Biochemist: The target is a DNA-packaging protein from Marinifilum: MELIDVKNELKISNSKLDNKLNRLILLSEKMVEMETQRTIQEVNEMFPEAEAIIYQARLMFIEDYMNYTGNLSDKKIEVNSKGSYYMLAPYRKEFV

The starting minibinder is: MISEKELEKLLKKVLKIFLEEVKKSEEQDPNLLVFKFAMVFSFEMLDIYGDGLTDESIDRYFKVLEKNREKIKKEIEKVIKSR

Predicted structure:
């Protein structure tokens, strides 16, 4: 997953968020690996369709940050994380 | 570099706030709520540390999160049962 591709998908035209987006790219990888209990390489080897689905789940994670306010007392948490969770369901290691 | 103790303090602080949101939620899947907590904690880490959130700090964060995963899940389950 490349910074330029993420910026294009999310329609971000400036460089102000580049460092933060690079952090989000790494965080999205770790979130997938934590949820599945597998490396992305393992999932891609086991499931022919997985690469495209993981890419979309990671984009949803990054997009959720862009919508996140950080102040929970007067706003609810964005529900888009629900979609990425269910997208990863086929790739979970069931006996972890 | 962020210490494991500092991360556990922050985790407890964010978890306390997150559990108040769980009380208001109709979501009943504790595994989904653990995933959502991990996401919220990642976002708070990024907001607090910004460019200081190094690759090593992220690795340390996920170690702390994995260490506490079952405890977080049990706290969420308690709230689900009691609301």
């Amino acid at each position: 997953m490349e910074l330029i591709d993420v910026k294009n998908e999310l329609k971000i035209s400036n460089s102000k968020l580049d460092n933060k987006l690079n952090r989000l790219i790494l965080l999205s990888e770790k979130m997938v690996e934590m949820e599945t209990q597998r490396t992305i390489q393992e999932v891609n080897e086991m499931f022919p369709e997985a690469e495209a689905i993981i890419y979309q789940a990671r984009l949803m994670f990054i997009e959720d940050y862009m919508n996140y306010t950080g102040n929970l007392s007067d706003k609810k948490i964005e529900v888009n994380s629900k979609g990425s969770y269910y997208m990863l369901a086929p790739y979970r290691k069931e006996f972890v | 570099m962020i210490s494991e103790k500092e991360l556990e303090k922050l985790l407890k602080k964010v978890l306390k706030i997150f559990l108040e949101e769980v009380k208001k939620s109709e979501e009943q899947d504790p595994n989904l709520l653990v995933f959502k907590f991990a996401m919220v904690f990642s976002f708070e880490m990024l907001d607090i540390y910004g460019d200081g959130l190094t690759d090593e700090s992220i690795d340390r964060y996920f170690k702390v999160l994995e260490k506490n995963r079952e405890k977080i899940k049990k706290e969420i389950e308690k709230v689900i049962k009691s609301r």

Structural biologist: Every structure and every effect on binding here comes from scoring predicted interfaces, not from measurement.

Biochemist: The first round swaps the binder's alanine 38 to phenylalanine and aspartate 55 to proline. How does it fare?

Structural biologist: It scores above the start and becomes the working design. On helix 2, Phe38 meets the target's Met31 and Met34 as alanine does, but offers these greasy side chains more surface. On helix 3, Pro55 gives up a salt bridge to target Arg23 while staying against Leu26. Either swap could be responsible.

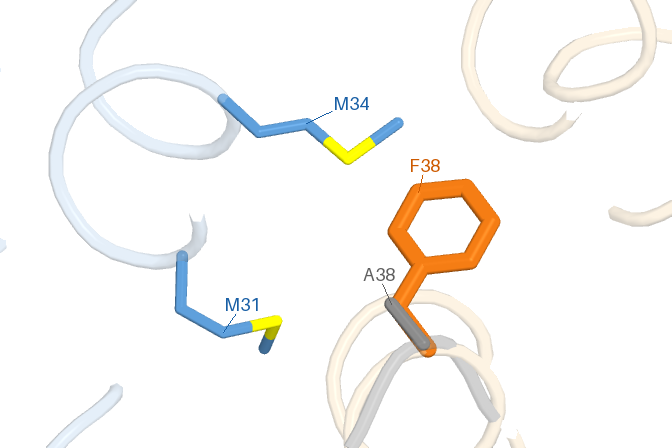
Alanine 38 to phenylalanine beside Met31 and Met34, with the old side chain gray, the new orange and target residues blue. In every panel, a dashed line is a polar contact in that particular model; the text follows the consensus of the predictions, so the two can differ.

Biochemist: What about aspartate 47 to leucine, aspartate 51 to glutamine and isoleucine 58 to tyrosine?

Structural biologist: That is inferior by the score, so the working design stays. Leu47 touches target Tyr68 but cannot keep aspartate's hydrogen bond to Tyr65, and loop residue Gln51 loses a backbone bond to target Arg23. Tyr58 reaches the backbone of that arginine, apparently without compensating.

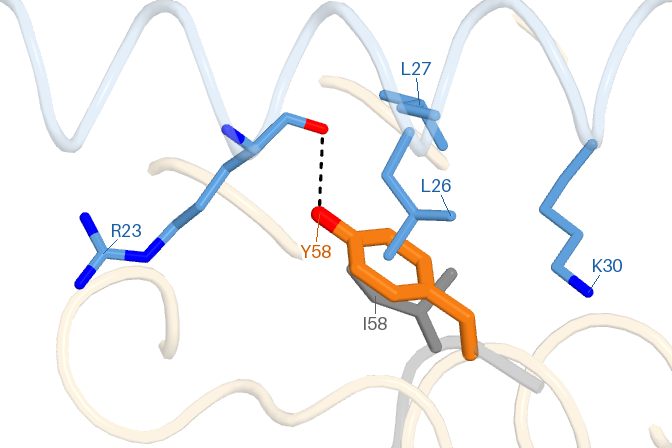
Isoleucine 58 to tyrosine, with target Arg23, Leu26 and Leu27.

Biochemist: Next come lysine 36 to aspartate, phenylalanine 43 to leucine and glutamate 66 to aspartate.

Structural biologist: Together they score below the working design. Phe43, on helix 2, lies against the target's Phe61, Asp64, Tyr65, Tyr68 and Val79, whereas leucine reaches only the tyrosines. That poorer filling may outweigh Asp36's new hydrogen bond to target Ser81. Asp66 preserves the bond to target Gln37.

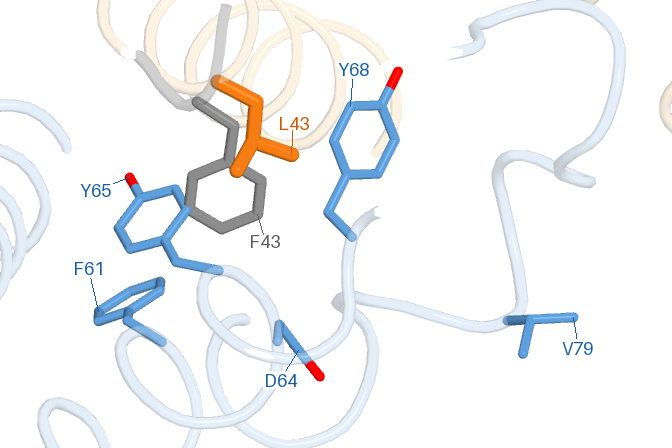
Phenylalanine 43 to leucine, with target Phe61, Tyr65 and Tyr68.

Biochemist: And leucine 10 to methionine with phenylalanine 62 to tryptophan?

Structural biologist: The score is about level, and neither is kept. Position 10 has no lasting contact either way. On helix 3, Trp62 covers the same target residues as phenylalanine, Leu27, Lys30, Met31 and Met34, so this patch seems to accept a larger ring without rewarding it.

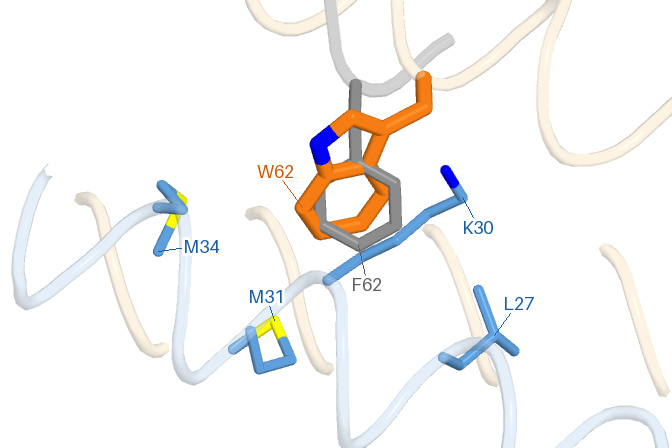
Phenylalanine 62 to tryptophan, with target Leu27, Lys30, Met31 and Met34.

Biochemist: How do aspartate 29 to tyrosine and valine 40 to arginine do?

Structural biologist: They leave the score essentially unchanged and are set aside. Tyr29, in a loop, loses the hydrogen bond to target Tyr85. Arg40 trades valine's contacts with target Ile77 and Val79 for packing against Tyr68 and a bond to the Leu72 backbone. Gains and losses may cancel.

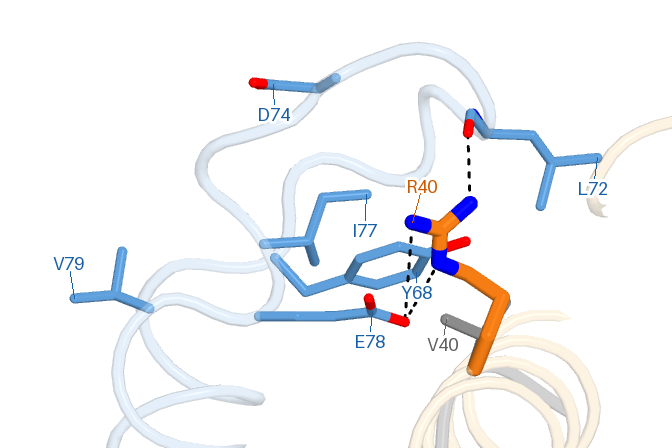
Valine 40 to arginine, with target Tyr68, Leu72, Ile77 and Val79.

Biochemist: What happens with lysine 13 to leucine and leucine 46 to phenylalanine?

Structural biologist: This pair scores below the working design. Position 13 stays out of contact. Leu46, on helix 2, nestles among the target's Lys20, Arg23, Leu24, Leu27 and Tyr65. Phenylalanine loses Lys20, and binder Ile58 and Tyr61 come away from target Leu27, suggesting that the ring crowds its neighbours.

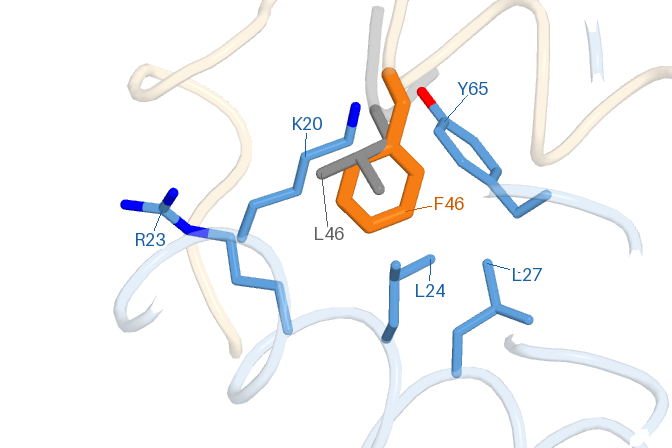
Leucine 46 to phenylalanine, with target Lys20, Leu24 and Leu27.

Biochemist: Now phenylalanine 35 to arginine, valine 40 to methionine and phenylalanine 43 to histidine, all on helix 2.

Structural biologist: The result is far inferior by the score. Arg35 gains a salt bridge to target Glu35 and hydrogen bonds, but leaves Met31. Met40 shifts to target Leu72. His43 bonds to the target backbone while losing Phe61, Asp64 and Val79. Polar bonds seem a poor replacement for hydrophobic packing here.

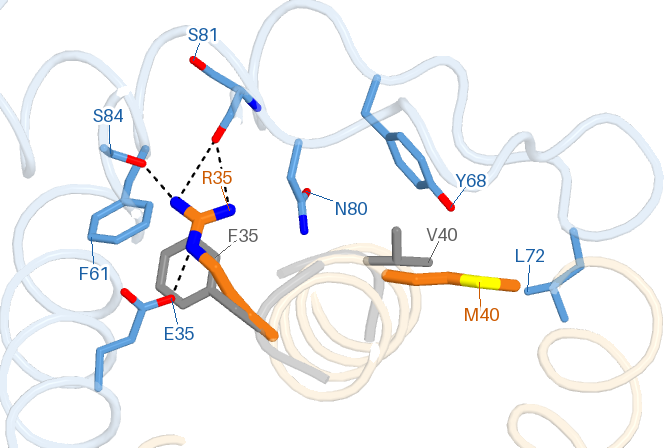
Phenylalanine 35 to arginine and valine 40 to methionine, with target Glu35, Leu72 and Ser84.

Biochemist: Suppose we take glutamate 21 to arginine, phenylalanine 35 to tryptophan and phenylalanine 43 to leucine?

Structural biologist: That also falls far below the working design. Arg21, on helix 1, picks up the target's Lys75 and Ile77, and Trp35 extends to its Ser84 and Leu88. Leu43 again holds only the two target tyrosines. It is a plausible culprit, though tryptophan's bulk could also cost something.

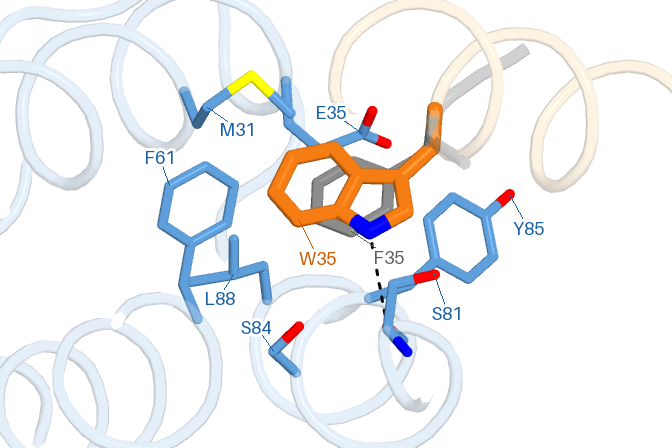
Phenylalanine 35 to tryptophan, with target Met31, Tyr85 and Leu88.

Biochemist: What of glycine 50 to aspartate, leucine 53 to glutamine and isoleucine 58 to valine?

Structural biologist: By the score, they are inferior. In the loop before helix 3, Asp50 forms a salt bridge with target Arg23, while position 53 loses its backbone bond to it. The shorter Val58 exchanges target Leu26 for Lys30. Thinner coverage of the leucines may matter, as may losing glycine's flexibility.

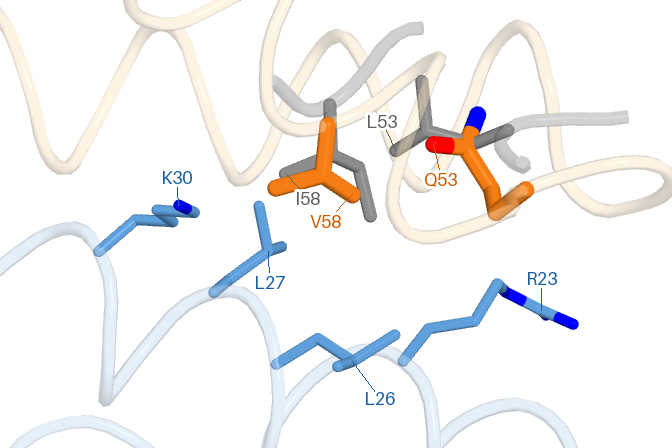
Isoleucine 58 to valine and leucine 53 to glutamine, with target Arg23, Leu26 and Leu27.

Biochemist: And valine 14 to phenylalanine with phenylalanine 43 to methionine?

Structural biologist: The design scores below the working one. Phe14, on helix 1, touches target Leu72 just as valine does. Met43 retains most of the ring's partners but misses target Phe61, so a flexible chain may suit this aromatic site less well.

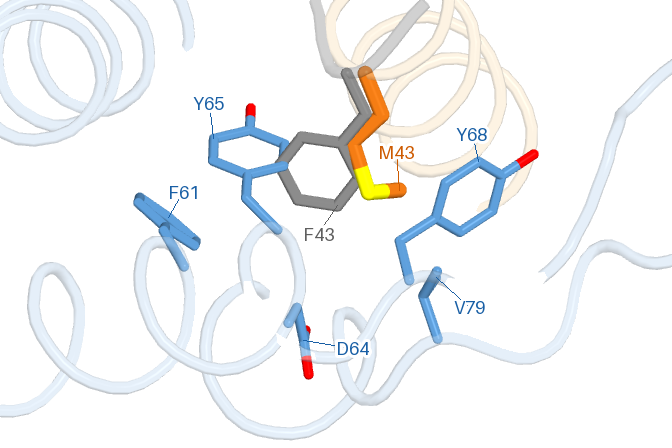
Phenylalanine 43 to methionine, with target Phe61, Tyr65 and Tyr68.

Biochemist: Another round has glutamate 27 to lysine, aspartate 29 to alanine and phenylalanine 43 to tyrosine.

Structural biologist: It is inferior by the score. Tyr43 keeps all of phenylalanine's partners and adds a bond to the backbone of target Tyr65. The visible losses lie mainly in the binder's first loop: the salt bridge to target Lys82, which a like charge cannot make, and the hydrogen bond to Tyr85. Tyrosine itself may be tolerable.

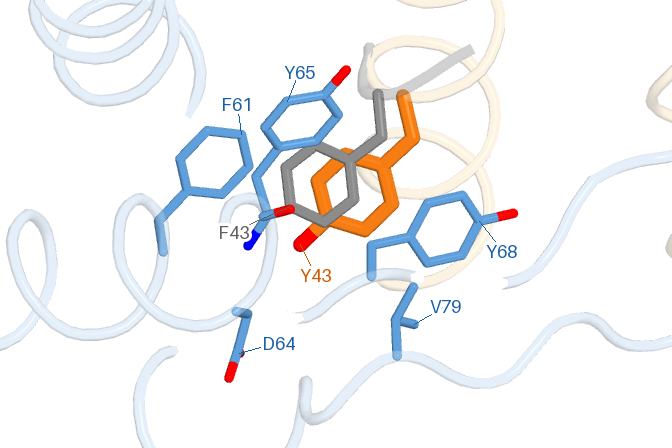
Phenylalanine 43 to tyrosine, with target Phe61, Tyr65 and Tyr68.

Biochemist: Where do phenylalanine 35 to isoleucine, leucine 53 to glutamine and leucine 65 to valine land?

Structural biologist: Far below the working design. Ile35 loses target Met31 and Ser81, and binder residues 39, 40 and 43 all leave target Val79, as though helix 2 sits differently. Gln53 again lacks the backbone bond to target Arg23, while Val65 still touches Met34.

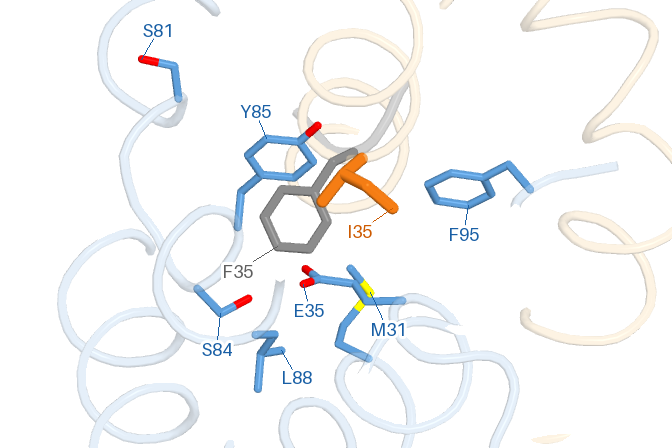
Phenylalanine 35 to isoleucine, with target Met31, Ser81 and Tyr85.

Biochemist: How about lysine 5 to glutamate, glutamate 21 to asparagine and asparagine 31 to aspartate?

Structural biologist: They score about the same and are not adopted. Glutamate at 21 only grazes the target, whereas asparagine packs against its Ile77 and bonds to that residue's backbone. Position 5 makes no stable contact, and position 31 merely brushes target Tyr85. The new bond brings no evident net gain.

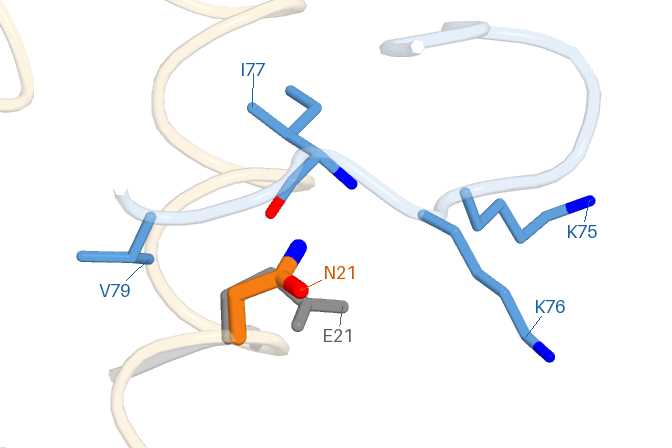
Glutamate 21 to asparagine, with target Lys76 and Ile77.

Biochemist: Then leucine 32 to lysine, glutamate 44 to proline and aspartate 47 to asparagine?

Structural biologist: This version is far inferior by the score, and its placement is too uncertain to read contacts from. In the working design, Leu32 rests against target Lys82 and Tyr85, while Glu44 and Asp47 hydrogen-bond to target Tyr68 and Tyr65. Proline could disrupt helix 2, and lysine could repel Lys82, but both are inferences.

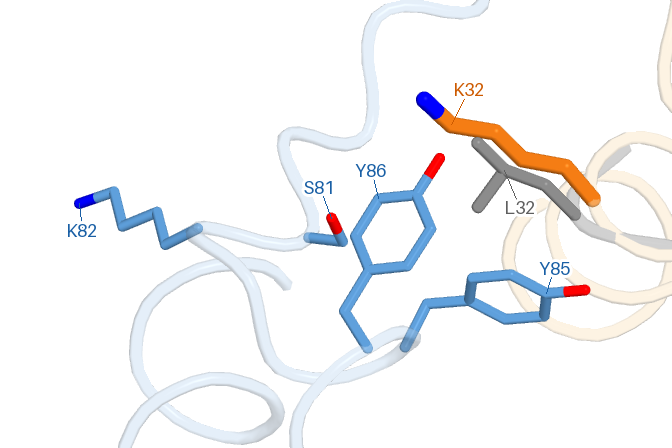
Leucine 32 to lysine, with target Lys82 and Tyr85.

Biochemist: What do glutamate 21 to glutamine, methionine 39 to valine and serine 57 to valine give?

Structural biologist: A design that is superior by the score, and all three swaps enter the working design. Gln21 packs against target Ile77 and bonds to its backbone. Val39 keeps target Phe61 and Val79 but leaves the polar Asp64 and Ser81, perhaps a neater hydrophobic fit. Val57 has no steady target partner, though binder Leu53 now reaches target Leu27. No swap can be credited alone.

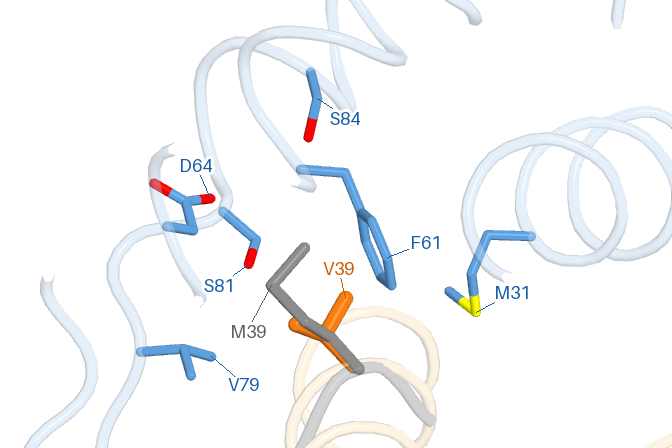
Methionine 39 to valine, with target Phe61, Asp64, Val79 and Ser81.

Biochemist: From there, what about asparagine 31 to aspartate, leucine 32 to tyrosine and valine 40 to isoleucine?

Structural biologist: The score barely moves, so the working design stands. Tyr32 adds hydrogen bonds around the target's Ser81, Lys82 and Tyr85, and Ile40 keeps valine's partners. However, Asp31 draws back from target Tyr85 and binder Phe43 loses target Val79, possibly offsetting the gains.

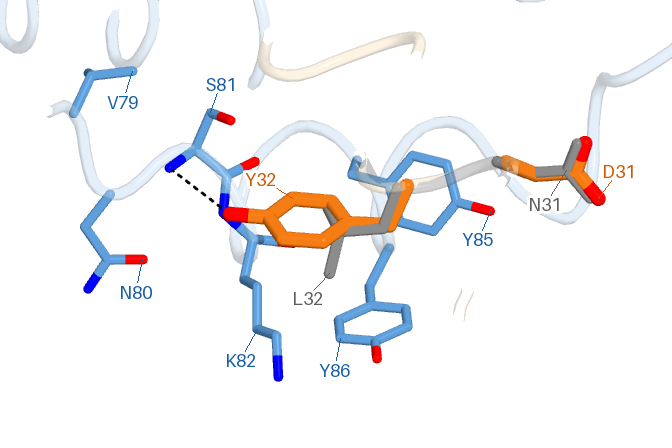
Leucine 32 to tyrosine and asparagine 31 to aspartate, with target Ser81, Lys82 and Tyr85.

Biochemist: And phenylalanine 18 to methionine with isoleucine 58 to leucine?

Structural biologist: They score far below the working design. Their own contacts don't explain it: position 18 still skims target Ile77, and position 58 still meets Leu26 and Leu27. Binder residues 53, 55 and 59 lose contacts, including a salt bridge to target Lys30, so the binder's internal packing may have shifted.

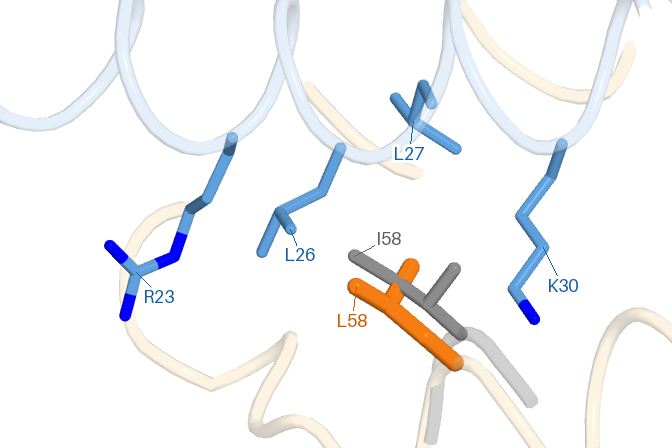
Isoleucine 58 to leucine, with target Leu26, Leu27 and Lys30.

Biochemist: Which design is best overall?

Structural biologist: The one with Gln21, Phe38, Val39, Pro55 and Val57. It scores far above the start, with a confidently predicted interface: MISEKELEKLLKKVLKIFLEQVKKSEEQDPNLLVFKFFVVFSFEMLDIYGDGLTPEVIDRYFKVLEKNREKIKKEIEKVIKSR

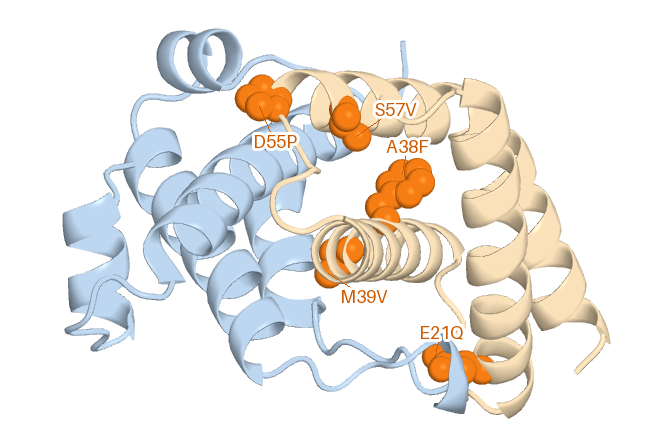
The final complex, with the target pale blue, the binder pale orange and changed side chains as orange spheres.

Biochemist: So what does this target want from a binder?

Structural biologist: The predictions favor a hydrophobic face on helices 2 and 3. That means phenylalanines at binder positions 35 and 38 around target Met31, a ring at 62 beside them, and phenylalanine at 43 against target Phe61, Tyr65 and Tyr68. Aliphatic side chains suit the positions between, with valine at 39, leucine at 46 and isoleucine at 58.

Around that face, the best design pairs Glu27 and Asp59 with target lysines, Glu44 and Asp47 with target tyrosines, and Gln21 with the backbone of target Ile77. Positions 40 and 62 appear to tolerate some change.

Since the swaps come in groups, the cautions are tentative. The predictions argue against replacing Phe35, smaller or charged side chains in place of the interface phenylalanines, extra bulk at 46, reshaping Ile58 and proline within helix 2. Added hydrogen bonds are not expected to make up for lost hydrophobic packing.